# Nanobody substitutions against Catonella Prp

The target was Prp, a ribosomal processing cysteine protease from Catonella. The site lay along one of its helices and the adjoining loop and strands. All structures and outcomes described here came from a prediction model and may not reflect real binding.

Target sequence: MIKVVVSVDKNGDYKSIEFSGHALFADYGNDIVCAAVSILALNTLNSIEALCGDEFNAIDNAAKGYLKAEFKGKLSEKADLLMKSLMLGLDGISHEYGKKFITILRQEV

Starting nanobody: QVQLVESGGGLVQAGGSLRLSCAASGFTSGMGIAYWYRQAPGKEREWVAAIYRFGISPEYADSVKGRFTISRDNAKNTVYLQMNSLKPEDTAVYYCYVLRGREYWGQGTQVTVSA

The two are predicted to dock like this:
Amino acid sequence: MIKVVVSVDKNGDYKSIEFSGHALFADYGNDIVCAAVSILALNTLNSIEALCGDEFNAIDNAAKGYLKAEFKGKLSEKADLLMKSLMLGLDGISHEYGKKFITILRQEV
Amino acid sequence: QVQLVESGGGLVQAGGSLRLSCAASGFTSGMGIAYWYRQAPGKEREWVAAIYRFGISPEYADSVKGRFTISRDNAKNTVYLQMNSLKPEDTAVYYCYVLRGREYWGQGTQVTVSA
Repeated sequence: MIKVVVSVDKNGDYKSIEFSGHALFADYGNDIVCAAVSILALNTLNSIEALCGDEFNAIDNAAKGYLKAEFKGKLSEKADLLMKSLMLGLDGISHEYGKKFITILRQEV
Repeated sequence: QVQLVESGGGLVQAGGSLRLSCAASGFTSGMGIAYWYRQAPGKEREWVAAIYRFGISPEYADSVKGRFTISRDNAKNTVYLQMNSLKPEDTAVYYCYVLRGREYWGQGTQVTVSA
């Protein structure tokens, strides 16, 4: 079971995203849902940092399948697009495999 | 201002070891993705190793696999290159490189491996 929690403010700006799942970011073997979510999450956060230069705090614990990013302000236009692309991909995985494998929660903060 | 400062270079005999450091300053959330490059006299600058902030295993050029190890200390905002089993072919200026919205290069540190 993978849980994704994304927080947005009243303006729709992303504030944080949190991933949890026991095999997530670790040795997921043949678990294709964990593999897909892991690569999307890791590539997106590495890309925001390297390609966009935006600042964020991160808490990761690969042994517990945990990653959280907290954005330090309004994301740049490029970083915002990458977050939207991530959410599109996660929604696609959720529709393909169902909520017993992945749950996506959107919160207003 | 962002600044990358390499250290740890020097003269070493073939078969020996050196540990390079790249200290980064001016990044409020850390350095992100870091790379080592090297440039031998009369050669083009070549990629050596990369280390990601999140989850992905470090990567190495074929010529250094098994001999070099890239690592990072996030508390010190520093990236390392442990170089073992050094060969004369490893003689080069080694550069720290960070991509974070734009390119950042260090000044380089000389490594000389004598036969």

Residues are numbered sequentially along each chain, without an antibody numbering scheme. At the start, the nanobody's CDR1 reached the target's E55 and K72 through T28 and S29, and its A50 through I33. In CDR2, Y52 lay against the target's N46 and F54 against a largely nonpolar patch. The nanobody's R53 and its CDR3 residue R100 both formed salt bridges with the target's E49.

Each mutant was compared with the reference, the best design up to that point. Substitutions always refer to the nanobody.

## Around the target's E49 and A50

G32->Q/R53->A was predicted to weaken binding greatly. G32, in CDR1, had only grazed the target's E49, while R53 had packed against that glutamate and paired with its charge. The mutant could not be placed reliably. Alanine cannot form a salt bridge and glutamine needs more room than glycine, so either substitution may have been responsible.

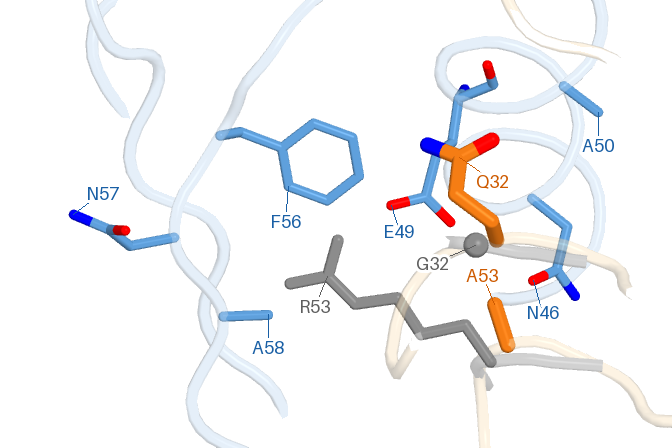
G32->Q/R53->A laid onto the earlier pose near the target's N46, E49 and A50, with old side chains gray, new ones orange and target residues blue. Each close-up shows one of several predicted models, with close polar atoms joined by dashes; some don't hold up in repeat predictions, and the text doesn't count them.

R53->K/G55->N came out behind in the prediction. Lysine kept the positive charge facing the target's E49, and asparagine replaced a CDR2 glycine that had just brushed the target's L42. With no dependable pose, it was unclear whether the shorter lysine or the loss of a flexible glycine mattered more.

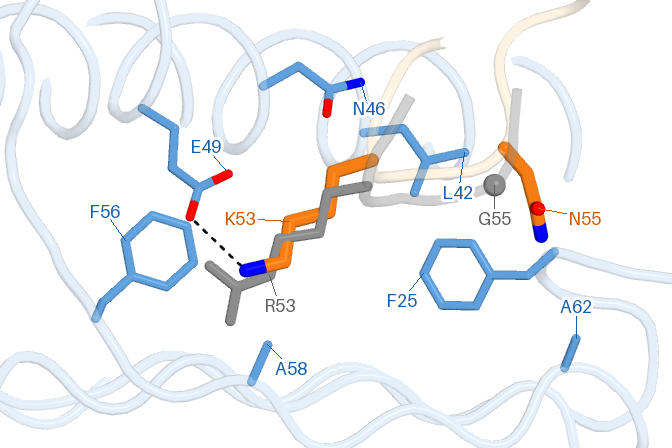
R53->K/G55->N near the target's L42, N46 and E49.

L99->N, in CDR3, scored level with the reference. Leucine had rested on the target's A50, whereas asparagine found no lasting partner. The nanobody's T28 and S29 lost contacts with the target's E55, and G101 lost its backbone hydrogen bond to the target's A50. Meanwhile, F54 reached the target's D60 and R100 its E55, which may have offset the losses. The starting design remained the reference.

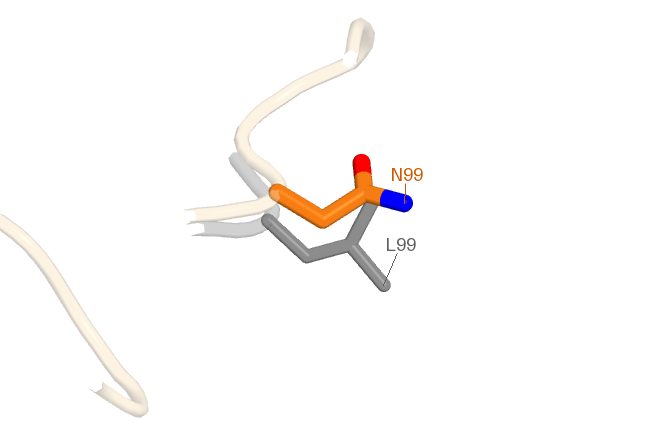
L99->N, with the old binder laid onto the new pose and no target residue close enough to draw.

## The helix face and neighboring strands

A34->G/I56->F was predicted to strengthen binding and became the reference. Position 34, in CDR1, had no stable contact with either side chain. In CDR2, I56 had hardly reached the target's N46, but the new phenylalanine packed against the target's I39 and L42. Covering these nonpolar residues with a ring was a plausible source of the gain, although an indirect effect of G34 could not be excluded.

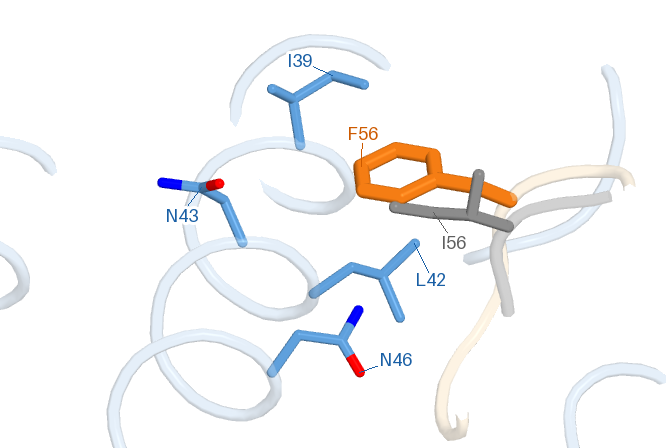
I56->F beside the target's I39, L42, N43 and N46.

F54->Y/F56->M scored below this new reference. The nanobody's F54 had lain against the target's L45, N46, F56, A58, D60 and L67. Tyrosine kept most of that packing and the backbone hydrogen bond to N46, but lost D60 and L67. At nanobody position 56, methionine held the target's L42 and let go of I39. Both substitutions thus reduced nonpolar packing, a likely cost that could not be divided between them.

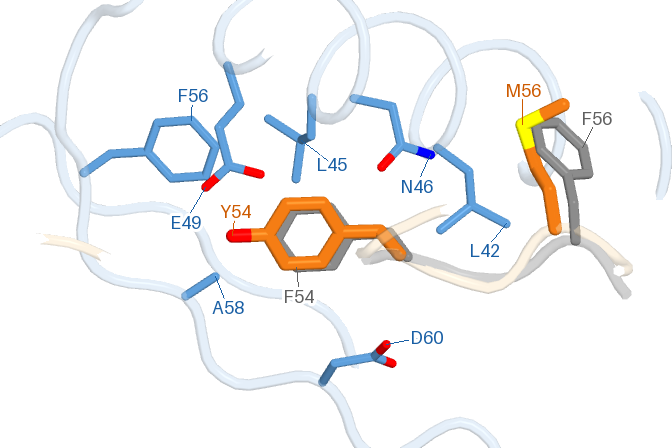
F54->Y/F56->M against the target's L42, L45, N46, F56, A58 and D60.

G30->N/Y52->G fell far behind in the prediction. G30, in CDR1, had been at the margin of the target's E49, and Y52 had packed on its N46. The model gave no trustworthy arrangement for the mutant. Removing the tyrosine ring may have left a gap and loosened CDR2, though the asparagine could also have disturbed CDR1.

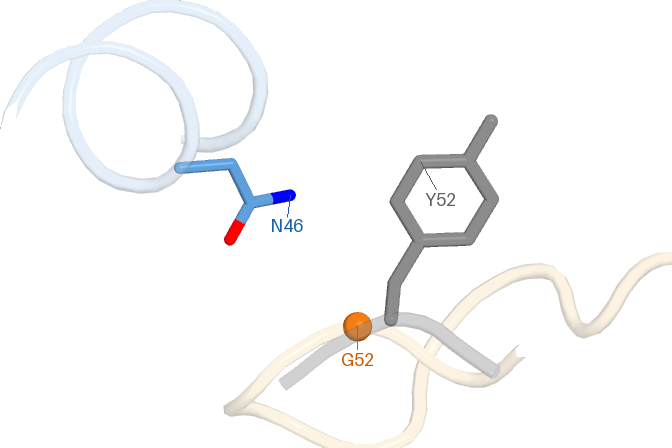
Y52->G next to the target's N46.

L99->V was predicted to weaken binding. The shorter valine scarcely reached the target's A50, where leucine had packed, although R100 gained a hydrogen bond to the backbone of the target's D54. Lost packing alone did not explain the result, since asparagine had given up the same contact in the earlier design at no evident cost.

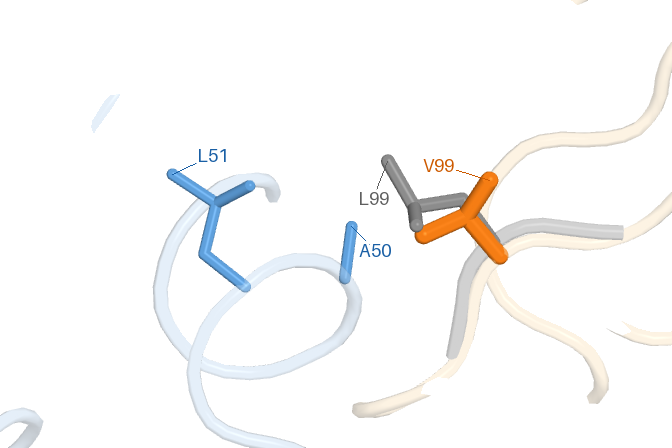
L99->V near the target's A50 and L51.

With F54->L, predicted binding was essentially unchanged, and the reference was kept. Leucine retained packing on the target's L45 and F56 and the backbone hydrogen bond to its N46, but covered less of the patch. The nanobody's R53 and R100 gained hydrogen bonds to the target backbone at F56 and E49, respectively. A smaller hydrophobic side chain therefore seemed adequate here, perhaps helped by those new bonds.

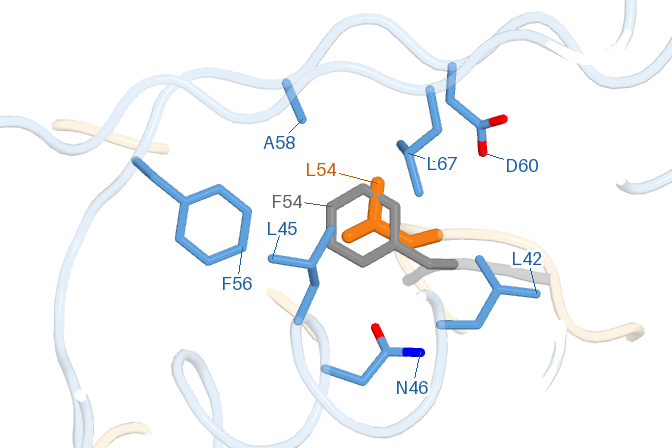
F54->L among the target's L45, N46, F56, A58 and L67.

R53->F/G55->R scored far below the reference. Phenylalanine removed the charge that had paired with the target's E49, and arginine put a long, charged side chain where glycine had skimmed the target's L42. No reliable pose emerged. Moving the positive charge along the loop evidently did not preserve the interface, but the two effects could not be separated.

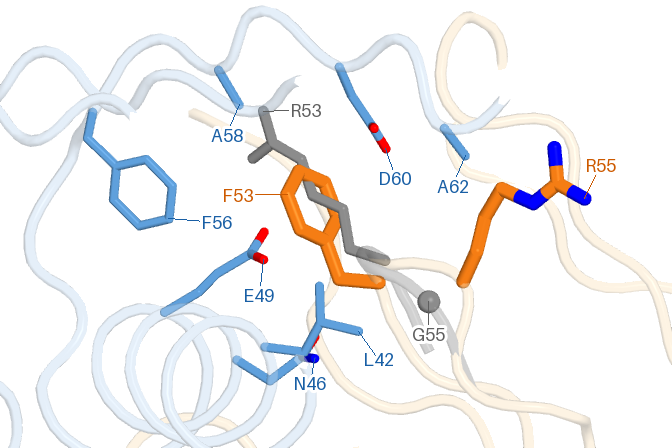
R53->F/G55->R near the target's L42, N46, E49 and D60.

## The E55 loop and the adjoining helix

S29->T/G55->V came out far behind in the prediction. In CDR1, threonine kept serine's packing on the target's E55 and added K72. Valine went beyond glycine's faint touch on the target's L42 to pack on F25, L42 and D60, and R53 gained a hydrogen bond to the backbone of the target's F56. These added contacts did not account for the outcome. One possibility was that branched valine strained a CDR2 turn that needed glycine, consistent with the other mutants at position 55, though none changed it alone.

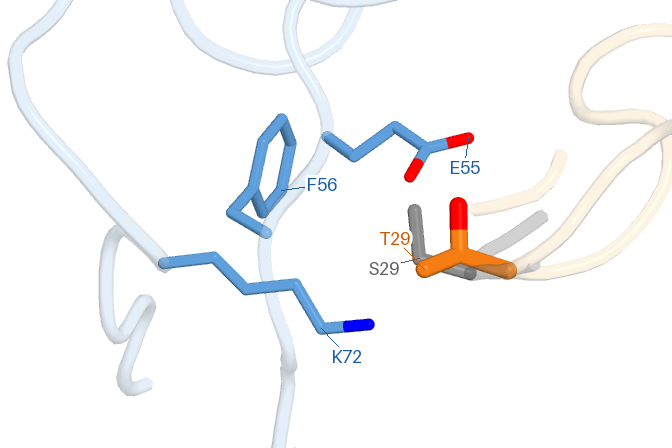
S29->T beside the target's E55, F56 and K72.

For Y52->N/R100->Y, the model predicted much weaker binding and could not settle on a pose. Y52 had covered the target's N46, while R100 had packed on its E49 and hydrogen-bonded to the backbone of its G53. The mutant gave up both a ring against the helix and a positive charge near acidic residues, and either loss could have mattered.

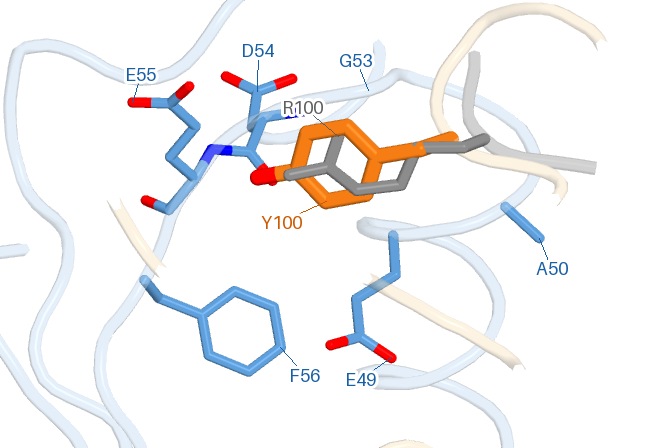
R100->Y near the target's E49, G53, D54 and E55.

Y52->G/F56->M also scored far below the reference. It removed the CDR2 rings that had packed on the target's N46 and on its I39 and L42, and the resulting pose was uncertain. Methionine at position 56 had been part of a milder setback earlier, which pointed toward the loss of Y52 without isolating it.

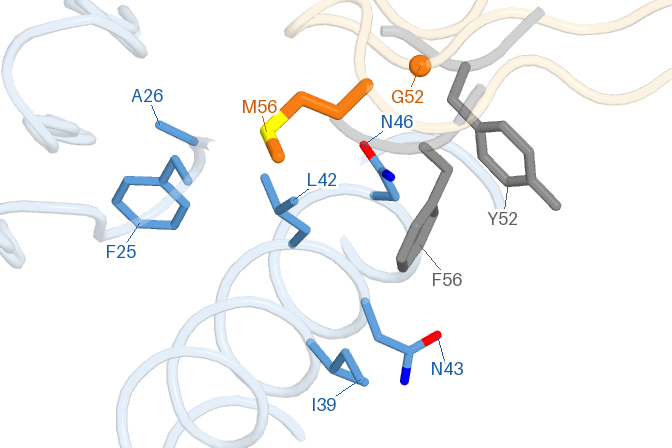
Y52->G/F56->M along the target's I39, L42, N43 and N46.

S29->V/R102->E came out ahead in the prediction, and both substitutions were carried forward. Where serine had packed on the target's E55, valine hydrogen-bonded to it through the backbone. Position 102, in CDR3, had no persistent contact before or after. Elsewhere, the nanobody's G32 gained a backbone hydrogen bond to the target's E49, its F56 reached N43 and its R100 packed on E55, while its T28 lost a hydrogen bond to E55. CDR1 may have settled into a better fit, but neither substitution could be credited alone.

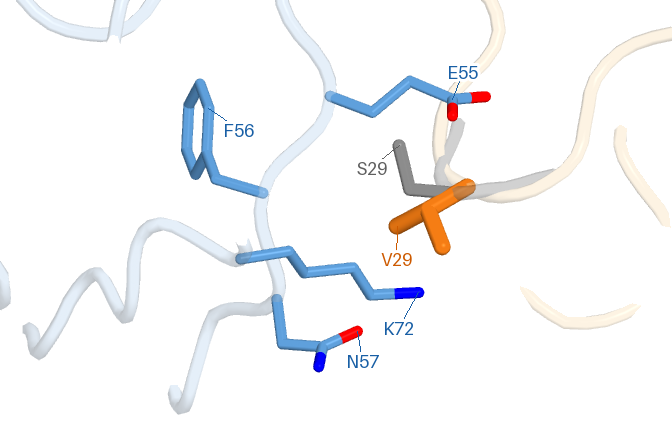
S29->V beside the target's E55, F56, N57 and K72.

G32->S/F54->Y was predicted to weaken binding sharply against the updated reference. G32 had been bonded through its backbone to the target's E49, and F54 had covered the patch around the target's L45, F56 and L67. No convincing pose remained. Each substitution added a hydroxyl-bearing group at a close contact, so crowding at either was possible.

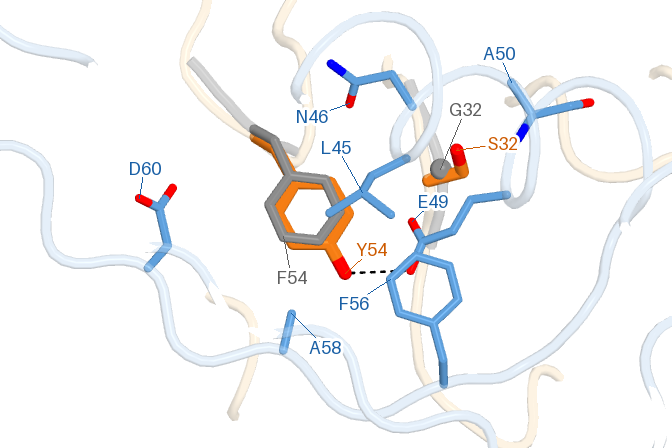
G32->S/F54->Y near the target's L45, N46, E49 and F56.

R100->K scored above the reference and replaced it. Arginine had packed on the target's E49 and E55 but formed a salt bridge only with E55. Lysine gave up the hydrogen bond to the backbone of the target's G53 and paired with both glutamates. The nanobody's T28 also regained its hydrogen bond to the target's E55, and G101 bonded backbone to backbone with the target's E49. The compact charged tip of lysine apparently fitted better between the acidic side chains.

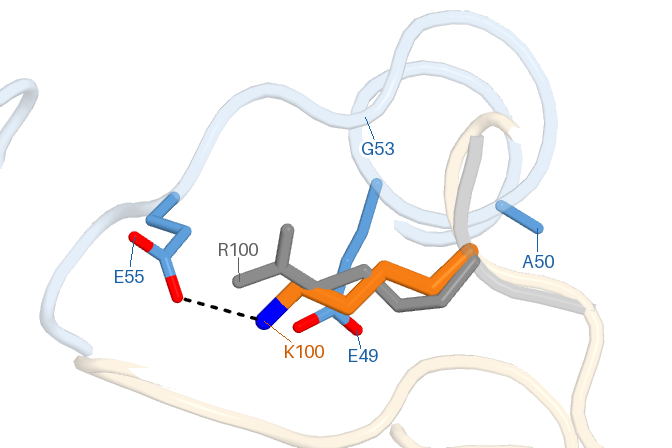
R100->K among the target's E49, A50, G53 and E55.

## The helix at E49 and L45

G32->H came out far behind in the prediction. Histidine kept glycine's backbone hydrogen bond to the target's E49 and added packing and another hydrogen bond there. The nanobody's V29 and I33 gained contacts too, but Y52 left the target's N46 and G101 lost its backbone bond to the target's E49. The added side chain seemed to have displaced neighboring loops, in keeping with the poor showing of the paired mutants carrying glutamine or serine here.

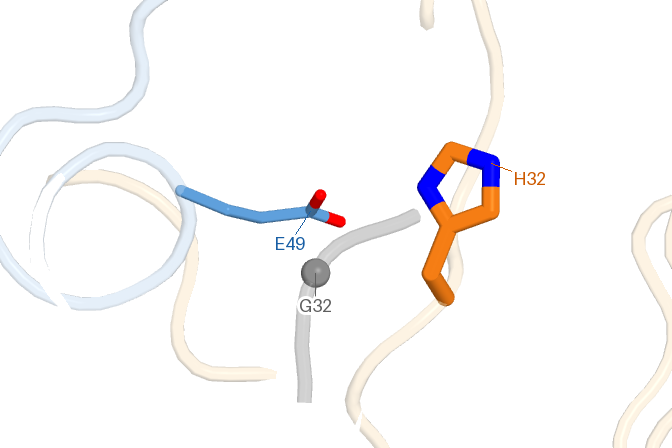
G32->H at the target's E49, with the old binder laid onto the new pose.

F54->S was predicted to weaken binding greatly and left no dependable pose. Small, polar serine could hardly replace phenylalanine's packing on the target's L45, N46, F56, A58 and L67. Together with the tolerated leucine, this suggested that the position needed hydrophobic bulk more than an aromatic ring.

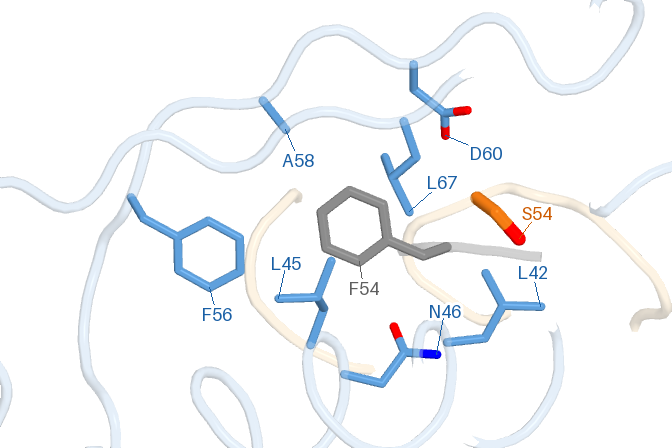
F54->S laid onto the earlier pose near the target's L45, N46, F56, A58 and L67.

## What the target wants from a binder

The best design overall carried S29->V/A34->G/I56->F/R100->K/R102->E. It scored far above the starting nanobody, and its interface was modelled with confidence.

Final nanobody: QVQLVESGGGLVQAGGSLRLSCAASGFTVGMGIGYWYRQAPGKEREWVAAIYRFGFSPEYADSVKGRFTISRDNAKNTVYLQMNSLKPEDTAVYYCYVLKGEEYWGQGTQVTVSA

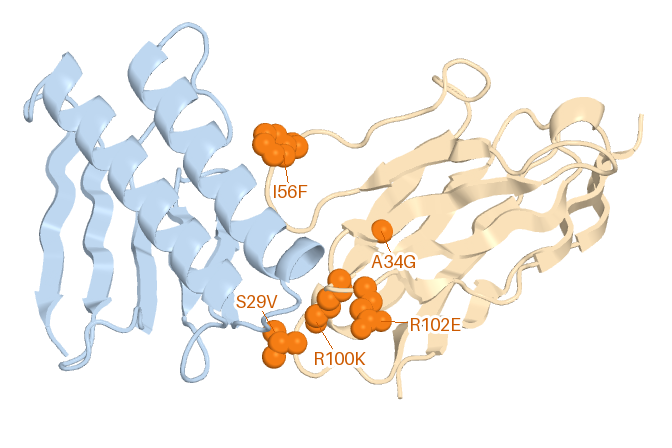
The final complex, with the target pale blue, the nanobody pale orange and side chains that differ from the start as orange spheres.

The predictions favored a sizeable hydrophobic side chain at nanobody position 54, phenylalanine or leucine, against the target's L45 and F56. They also favored positive charge facing the target's glutamates, most clearly K100 between E49 and E55. The best design kept R53 paired with the target's E49, Y52 on its N46 and the nanobody's F56 on its L42, although the evidence for these came only from paired substitutions.

In the final model, T28 and V29 held the target's E55, with V29 also packing on the target's F56, N57 and K72. I33 and L99 covered the target's A50, and the backbones of G32 and G101 bonded to the helix.

The predictions argued against a small polar residue at position 54, valine at 99 and any added bulk at 32. Less directly, they disfavored tyrosine at 54 and replacing Y52, R53 or G55. Extra contacts did not by themselves improve predicted binding, and the small glycines appeared to be worth keeping alongside the larger side chains.